An aspartate sits at the centre of this site on a DUF551 domain-containing protein from Enterobacterales, with a leucine beside it and the loops of an antibody Fv gathered around both.

The target: MNWTSVKFKMPETTKMISWFIVNTAKGVGVTTYSPLDGFSTTVFIDNSEYHGVEVTHWIPIPPPPAE

The starting Fv: VH: QVQLVQSGAEVKKPGASVKVSCKASGYAFVNRFIHWVRQAPGQGLEWMGRINPAAGDTKYAPRLQDRVTMTRDTSTSTVYMELSSLRSEDTAVYYCARLAVIDGVYWGQGTTVTVSS VL: DVVMTQSPLSLPVTLGQPASISCKSSQSFVDFDGILGLNWFQQRPGQSPRRLIYEISKRDSGVPDRFSGSGSGTDFTLKISRVEAEDVGVYYCMQMTQYPNTFGQGTRLEIK

Antibody residues carry H: or L: for the heavy or light chain, and numbering runs sequentially along each. Unprefixed residues, such as that aspartate, Asp37, belong to the target. Every structure and outcome here is computed, with no experiment to confirm it. Each mutant is compared with the parent, the best design so far.

In what direction, if any, would H:N31E move binding to the target?

Prediction: Sharply downward. In CDR-H1, H:Asn31 makes a backbone-to-backbone hydrogen bond with Phe39, bonds to the Val55 backbone and rests against Glu54 and Val55. The mutant cannot be placed reliably, perhaps because glutamate is longer and brings negative charge near Glu54.

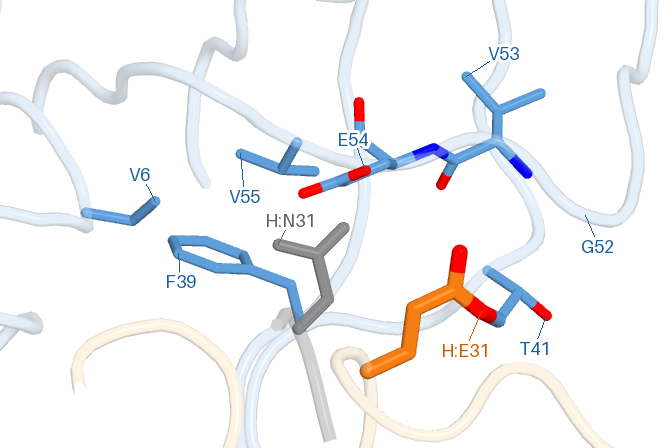
H:N31E near Phe39, Glu54 and Val55, with the old side chain gray, the new one orange and target residues blue. In every panel, a dashed line is a polar contact in that particular model; only those that persist from model to model count as bonds in the text.

Would the antibody bind better or worse after L:F32E?

Prediction: Better, and this mutant becomes the parent. In CDR-L1, L:Phe32 lies against Thr14 and Lys15, whereas glutamate only grazes Lys15. Elsewhere, L:Met96 gains contact with Leu36. An acid may suit this lysine-bearing loop better than an aromatic ring does.

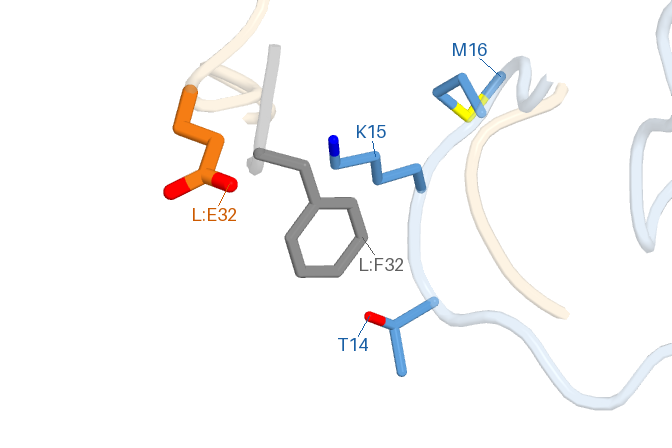
L:F32E beside Thr14, Lys15 and Met16.

Is H:N31H likely to make the antibody stickier toward the target?

Prediction: No, likely far less sticky. No dependable pose emerges once histidine replaces the asparagine bonded to Phe39 and Val55. Histidine is not acidic, so charge repulsion alone cannot explain this position's sensitivity.

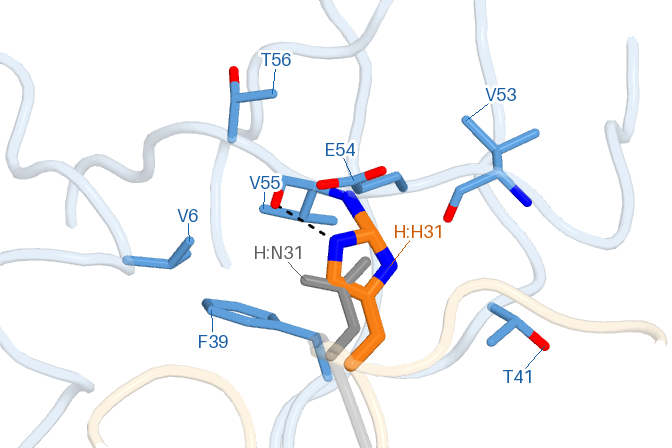
H:N31H with Phe39, Glu54 and Val55.

Would H:I102Y tighten or loosen the grip on the target?

Prediction: Loosen it greatly. H:Ile102, in CDR-H3, makes a hydrophobic contact with Ile17. The tyrosine mutant's placement is uncertain, though a large ring with a polar tip may fit this spot poorly.

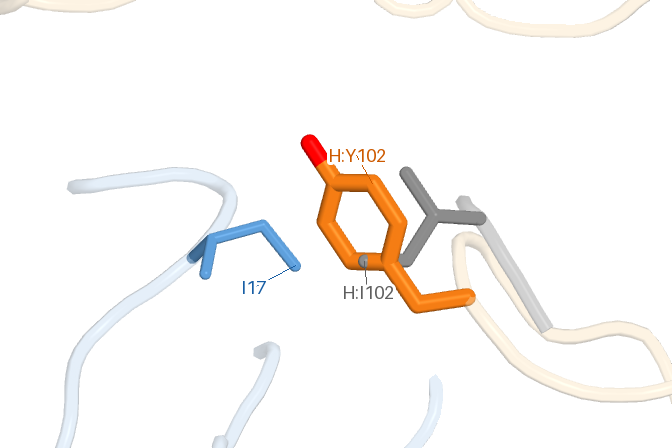
H:I102Y next to Ile17.

Any binding benefit from H:R32M?

Prediction: None. It's a liability. H:Arg32 forms a salt bridge with Asp37, hydrogen bonds to the backbones of Asp37 and Phe39, and touches Thr41. Methionine still meets Asp37 and Thr41, and H:Phe33 picks up Pro35, but this apparently cannot replace the lost polar bonds.

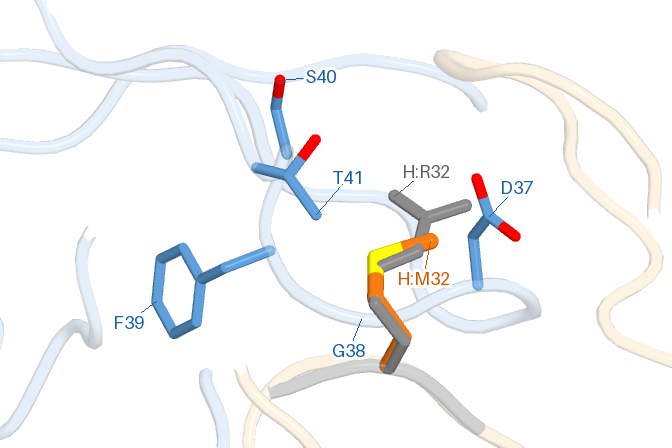
H:R32M alongside Asp37, Phe39 and Thr41.

Which way, if any, would L:I35F move binding?

Prediction: Downward. L:Ile35 leans on Met16, and phenylalanine reaches Ile17 as well. H:Phe33 gains Tyr33 and Pro35, but packing is lost between H:Arg32 and Asp37 and between H:Val101 and Met16. The ring may win its extra contact by shifting the heavy chain's fit.

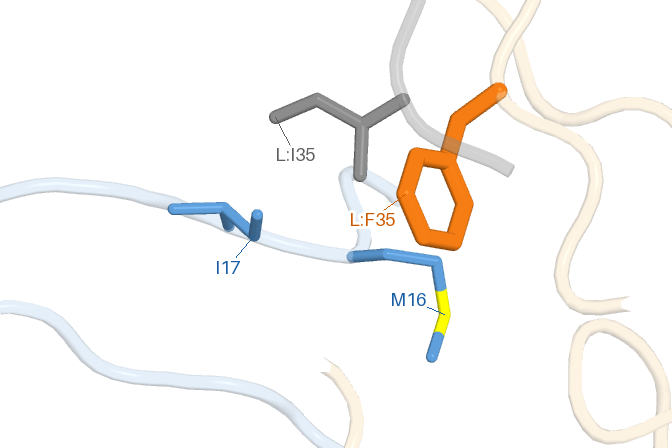
L:I35F beside Met16 and Ile17.

Would the antibody bind better or worse after H:A100S?

Prediction: Neither, it should be similar, so the parent stays. H:Ala100 just brushes Asp37, while serine sits against it and adds a hydrogen bond. However, H:Arg32 loses its bond to the Asp37 backbone, and the two changes may cancel.

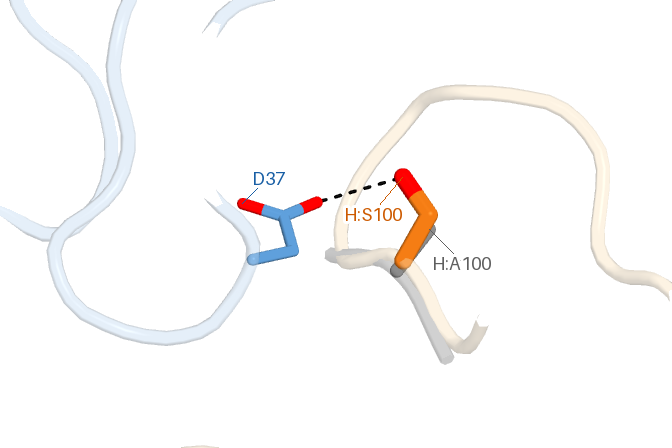
H:A100S next to Asp37.

Is H:V30L likely to make the antibody stickier?

Prediction: Yes, likely stickier, and the edit is carried forward. H:Val30 rests on Glu54, whereas leucine lightly touches Lys7, Met10 and Glu54. Nearby, H:Phe33 gains Tyr33 and Pro35. CDR-H1 may settle more comfortably, although those same gains appear with L:I35F and so do not guarantee improvement.

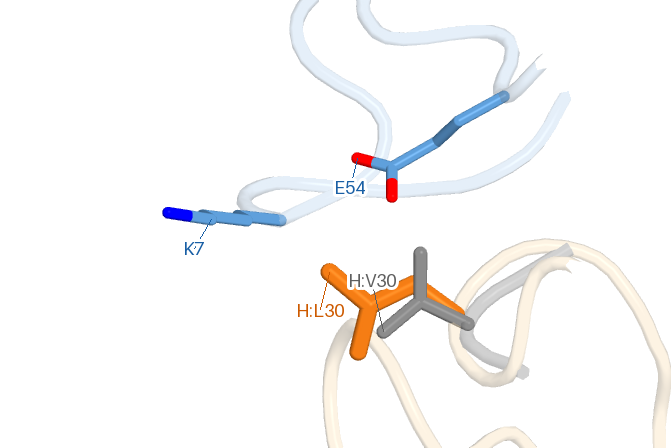
H:V30L with Lys7 and Glu54.

Would H:N31Y tighten or loosen the grip?

Prediction: Loosen it greatly. Like glutamate and histidine, tyrosine leaves the complex without a trustworthy pose. All three are larger than asparagine, which suggests that the fit against Phe39, Glu54 and Val55 depends on a compact amide.

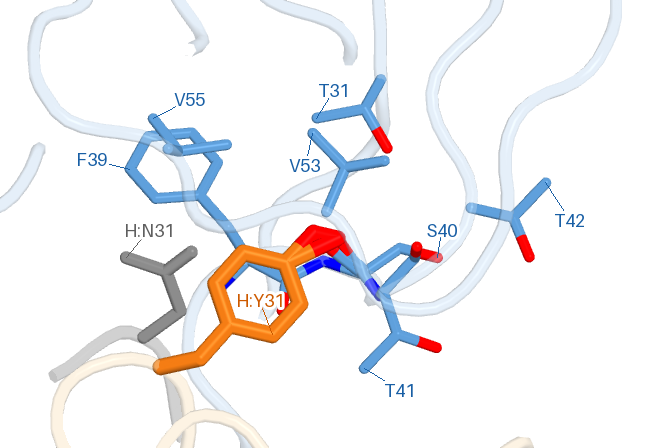
H:N31Y near Phe39, Thr41 and Val55.

Any binding benefit from L:N101L?

Prediction: Yes, a large one, and this is the new parent. In CDR-L3, asparagine and leucine alike only skim Leu36. Farther off, H:Asp103 gains packing and a hydrogen bond with Ser40, while approaching the like-charged Asp37. A hydrophobic neighbour may suit Leu36, but the contacts don't explain the size of the gain.

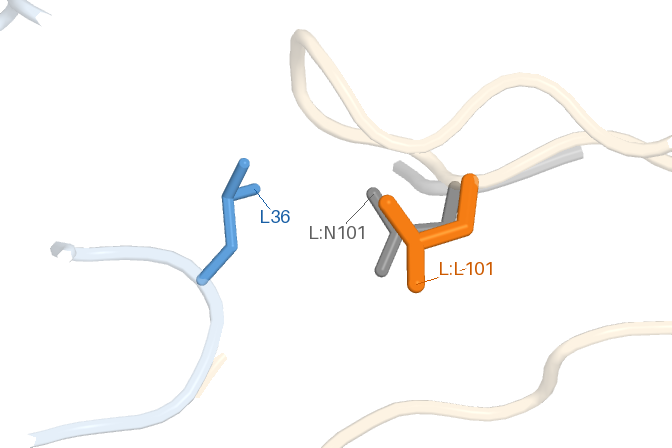
L:N101L beside Leu36.

In what direction, if any, would L:E32D move binding?

Prediction: No direction; it stays put, as does the parent. L:Glu32 now rests against Lys15, while the shorter aspartate holds no steady contact. L:Ile35 gains Ile17. Touching Lys15 from this position seems dispensable, so the earlier benefit may come from general charge or from removing phenylalanine.

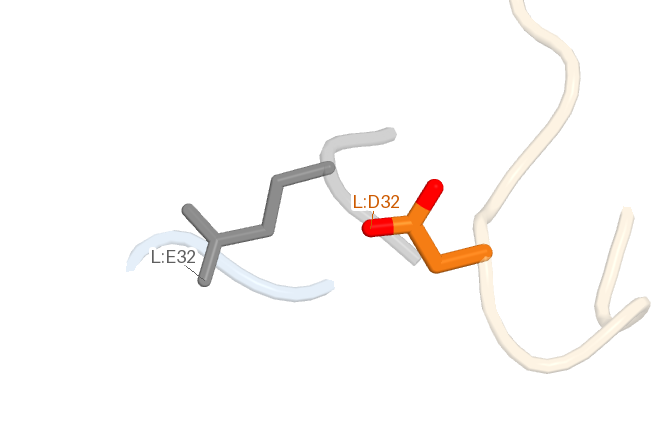
L:E32D, with the parent overlaid on the new pose and no target residue close enough to draw.

Would the antibody bind better or worse after L:G34R?

Prediction: Neither, and glycine stays. L:Gly34 has no lasting contact, and arginine only glances off Thr14 and Met16. L:Asp31 loses its packing and hydrogen bond with Met16, and L:Asp33 its salt bridge with Lys15. This edge of the interface appears to tolerate some rearrangement.

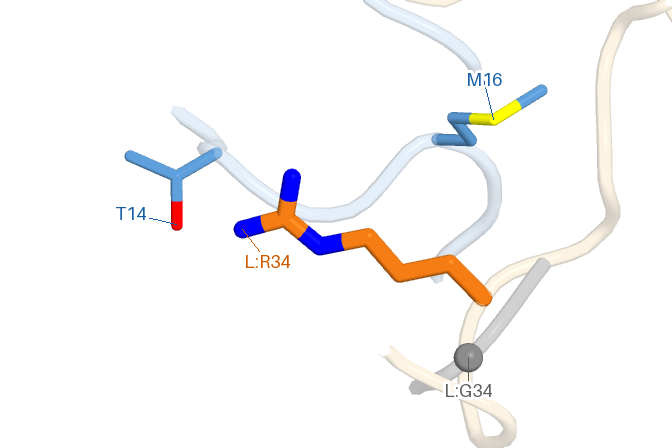
L:G34R near Thr14 and Met16, with the parent overlaid on the new pose.

Is L:D33E likely to make the antibody stickier?

Prediction: No, likely unchanged, and the edit is left behind. L:Asp33 lies against Lys15 in a salt bridge, whereas glutamate scarcely reaches it. Again the bridge goes at little apparent cost, so nearby negative charge may be enough.

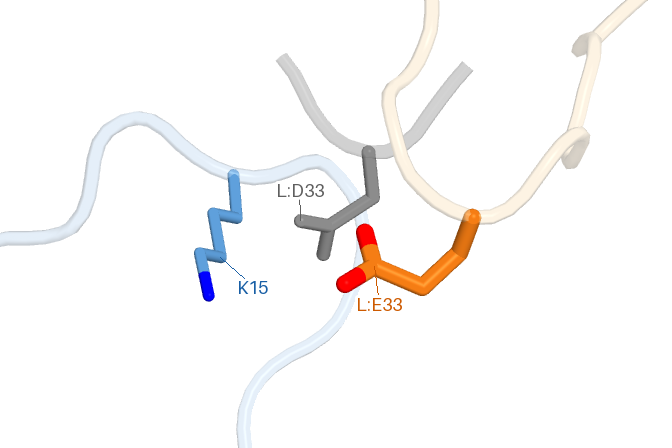
L:D33E next to Lys15.

Would L:G37W tighten or loosen the grip?

Prediction: Loosen it considerably. L:Gly37 hardly meets Met16, while tryptophan presses on both Met16 and Ile17. L:Glu32 gains Thr14 and L:Leu101 closes on Leu36, but H:Val101 loses Met16 and H:Asp103 lets go of Ser40. The bulky ring plausibly displaces CDR-H3.

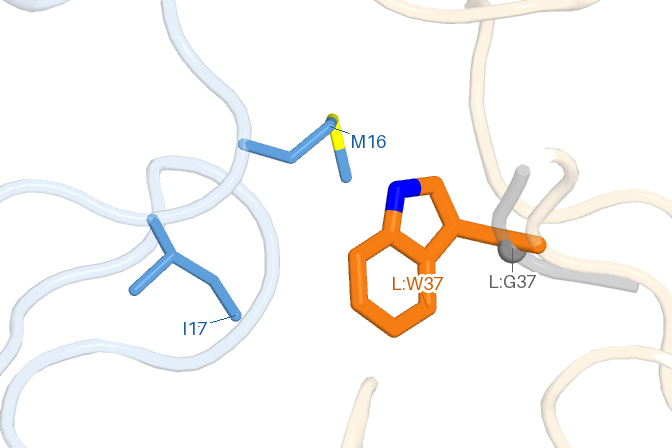
L:G37W with Met16 and Ile17.

Any binding benefit from H:A28R?

Prediction: None. It's a serious liability. H:Ala28 sits against Glu54. Arginine keeps that contact and bonds to the Gly52 backbone, but forms no salt bridge. H:Val101 gains packing with Asp37, while H:Asp103 leaves Asp37 and loses its hold on Ser40. Accommodating the long side chain may tilt the antibody.

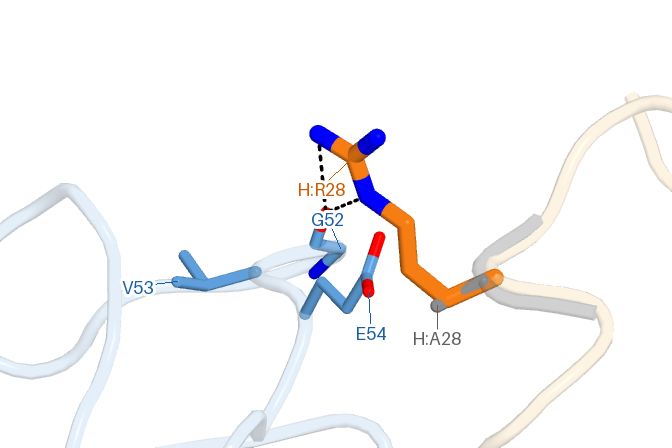
H:A28R beside Gly52, Val53 and Glu54.

Which way, if any, would H:A100I move binding?

Prediction: Steeply downward. Isoleucine makes fuller contact with Asp37 than alanine does, but H:Arg32 loses Thr41, and H:Val101 loses Ile17 and Leu36. Since serine is tolerated, branched hydrophobic bulk beside the charged Asp37 is the likely trouble.

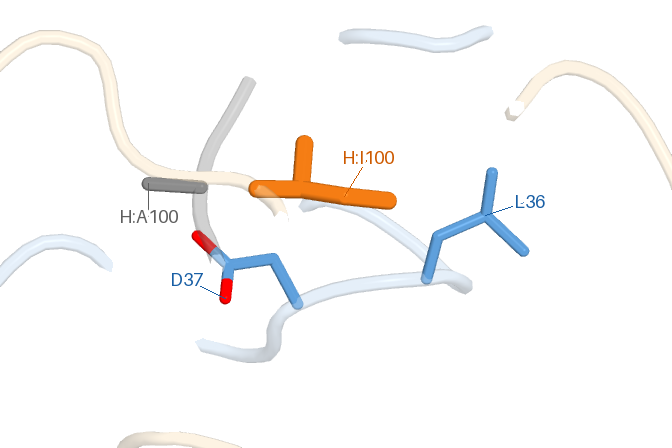
H:A100I near Leu36 and Asp37.

The best design overall combines L:F32E, H:V30L and L:N101L. It has a confidently modelled interface and is predicted to bind far better than the starting Fv.

Its sequence: VH: QVQLVQSGAEVKKPGASVKVSCKASGYAFLNRFIHWVRQAPGQGLEWMGRINPAAGDTKYAPRLQDRVTMTRDTSTSTVYMELSSLRSEDTAVYYCARLAVIDGVYWGQGTTVTVSS VL: DVVMTQSPLSLPVTLGQPASISCKSSQSFVDEDGILGLNWFQQRPGQSPRRLIYEISKRDSGVPDRFSGSGSGTDFTLKISRVEAEDVGVYYCMQMTQYPLTFGQGTRLEIK

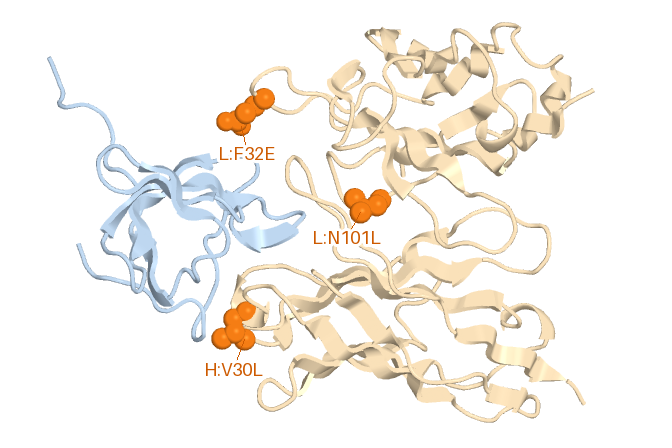
The whole final complex, target pale blue and antibody pale orange, with side chains that differ from the start as orange spheres.

So what does this target want? The predictions favor a precise polar fit around Asp37 and Phe39. That means the compact amide of H:Asn31, the charge and hydrogen bond donors of H:Arg32, and a small residue, alanine or serine, at H:100. H:Phe33, H:His35 and H:Val101 also bond to Leu36 or Asp37, and H:Asp103 to Ser40 and Thr41, though no mutant tests these positions directly.

Around that core, the predictions favor aliphatic side chains: H:Leu30 by Lys7, H:Ile102 on Ile17, L:Ile35 on Met16 and L:Leu101 near Leu36. The edge facing Lys15 is more forgiving, accepting either acid at L:32 or L:33.

The things to avoid are larger replacements for H:Asn31, loss of the polar bonds of H:Arg32, and added bulk at H:28, H:100, H:102, L:35 or L:37. In these models, a bigger side chain often gains a contact of its own while costing the heavy chain others.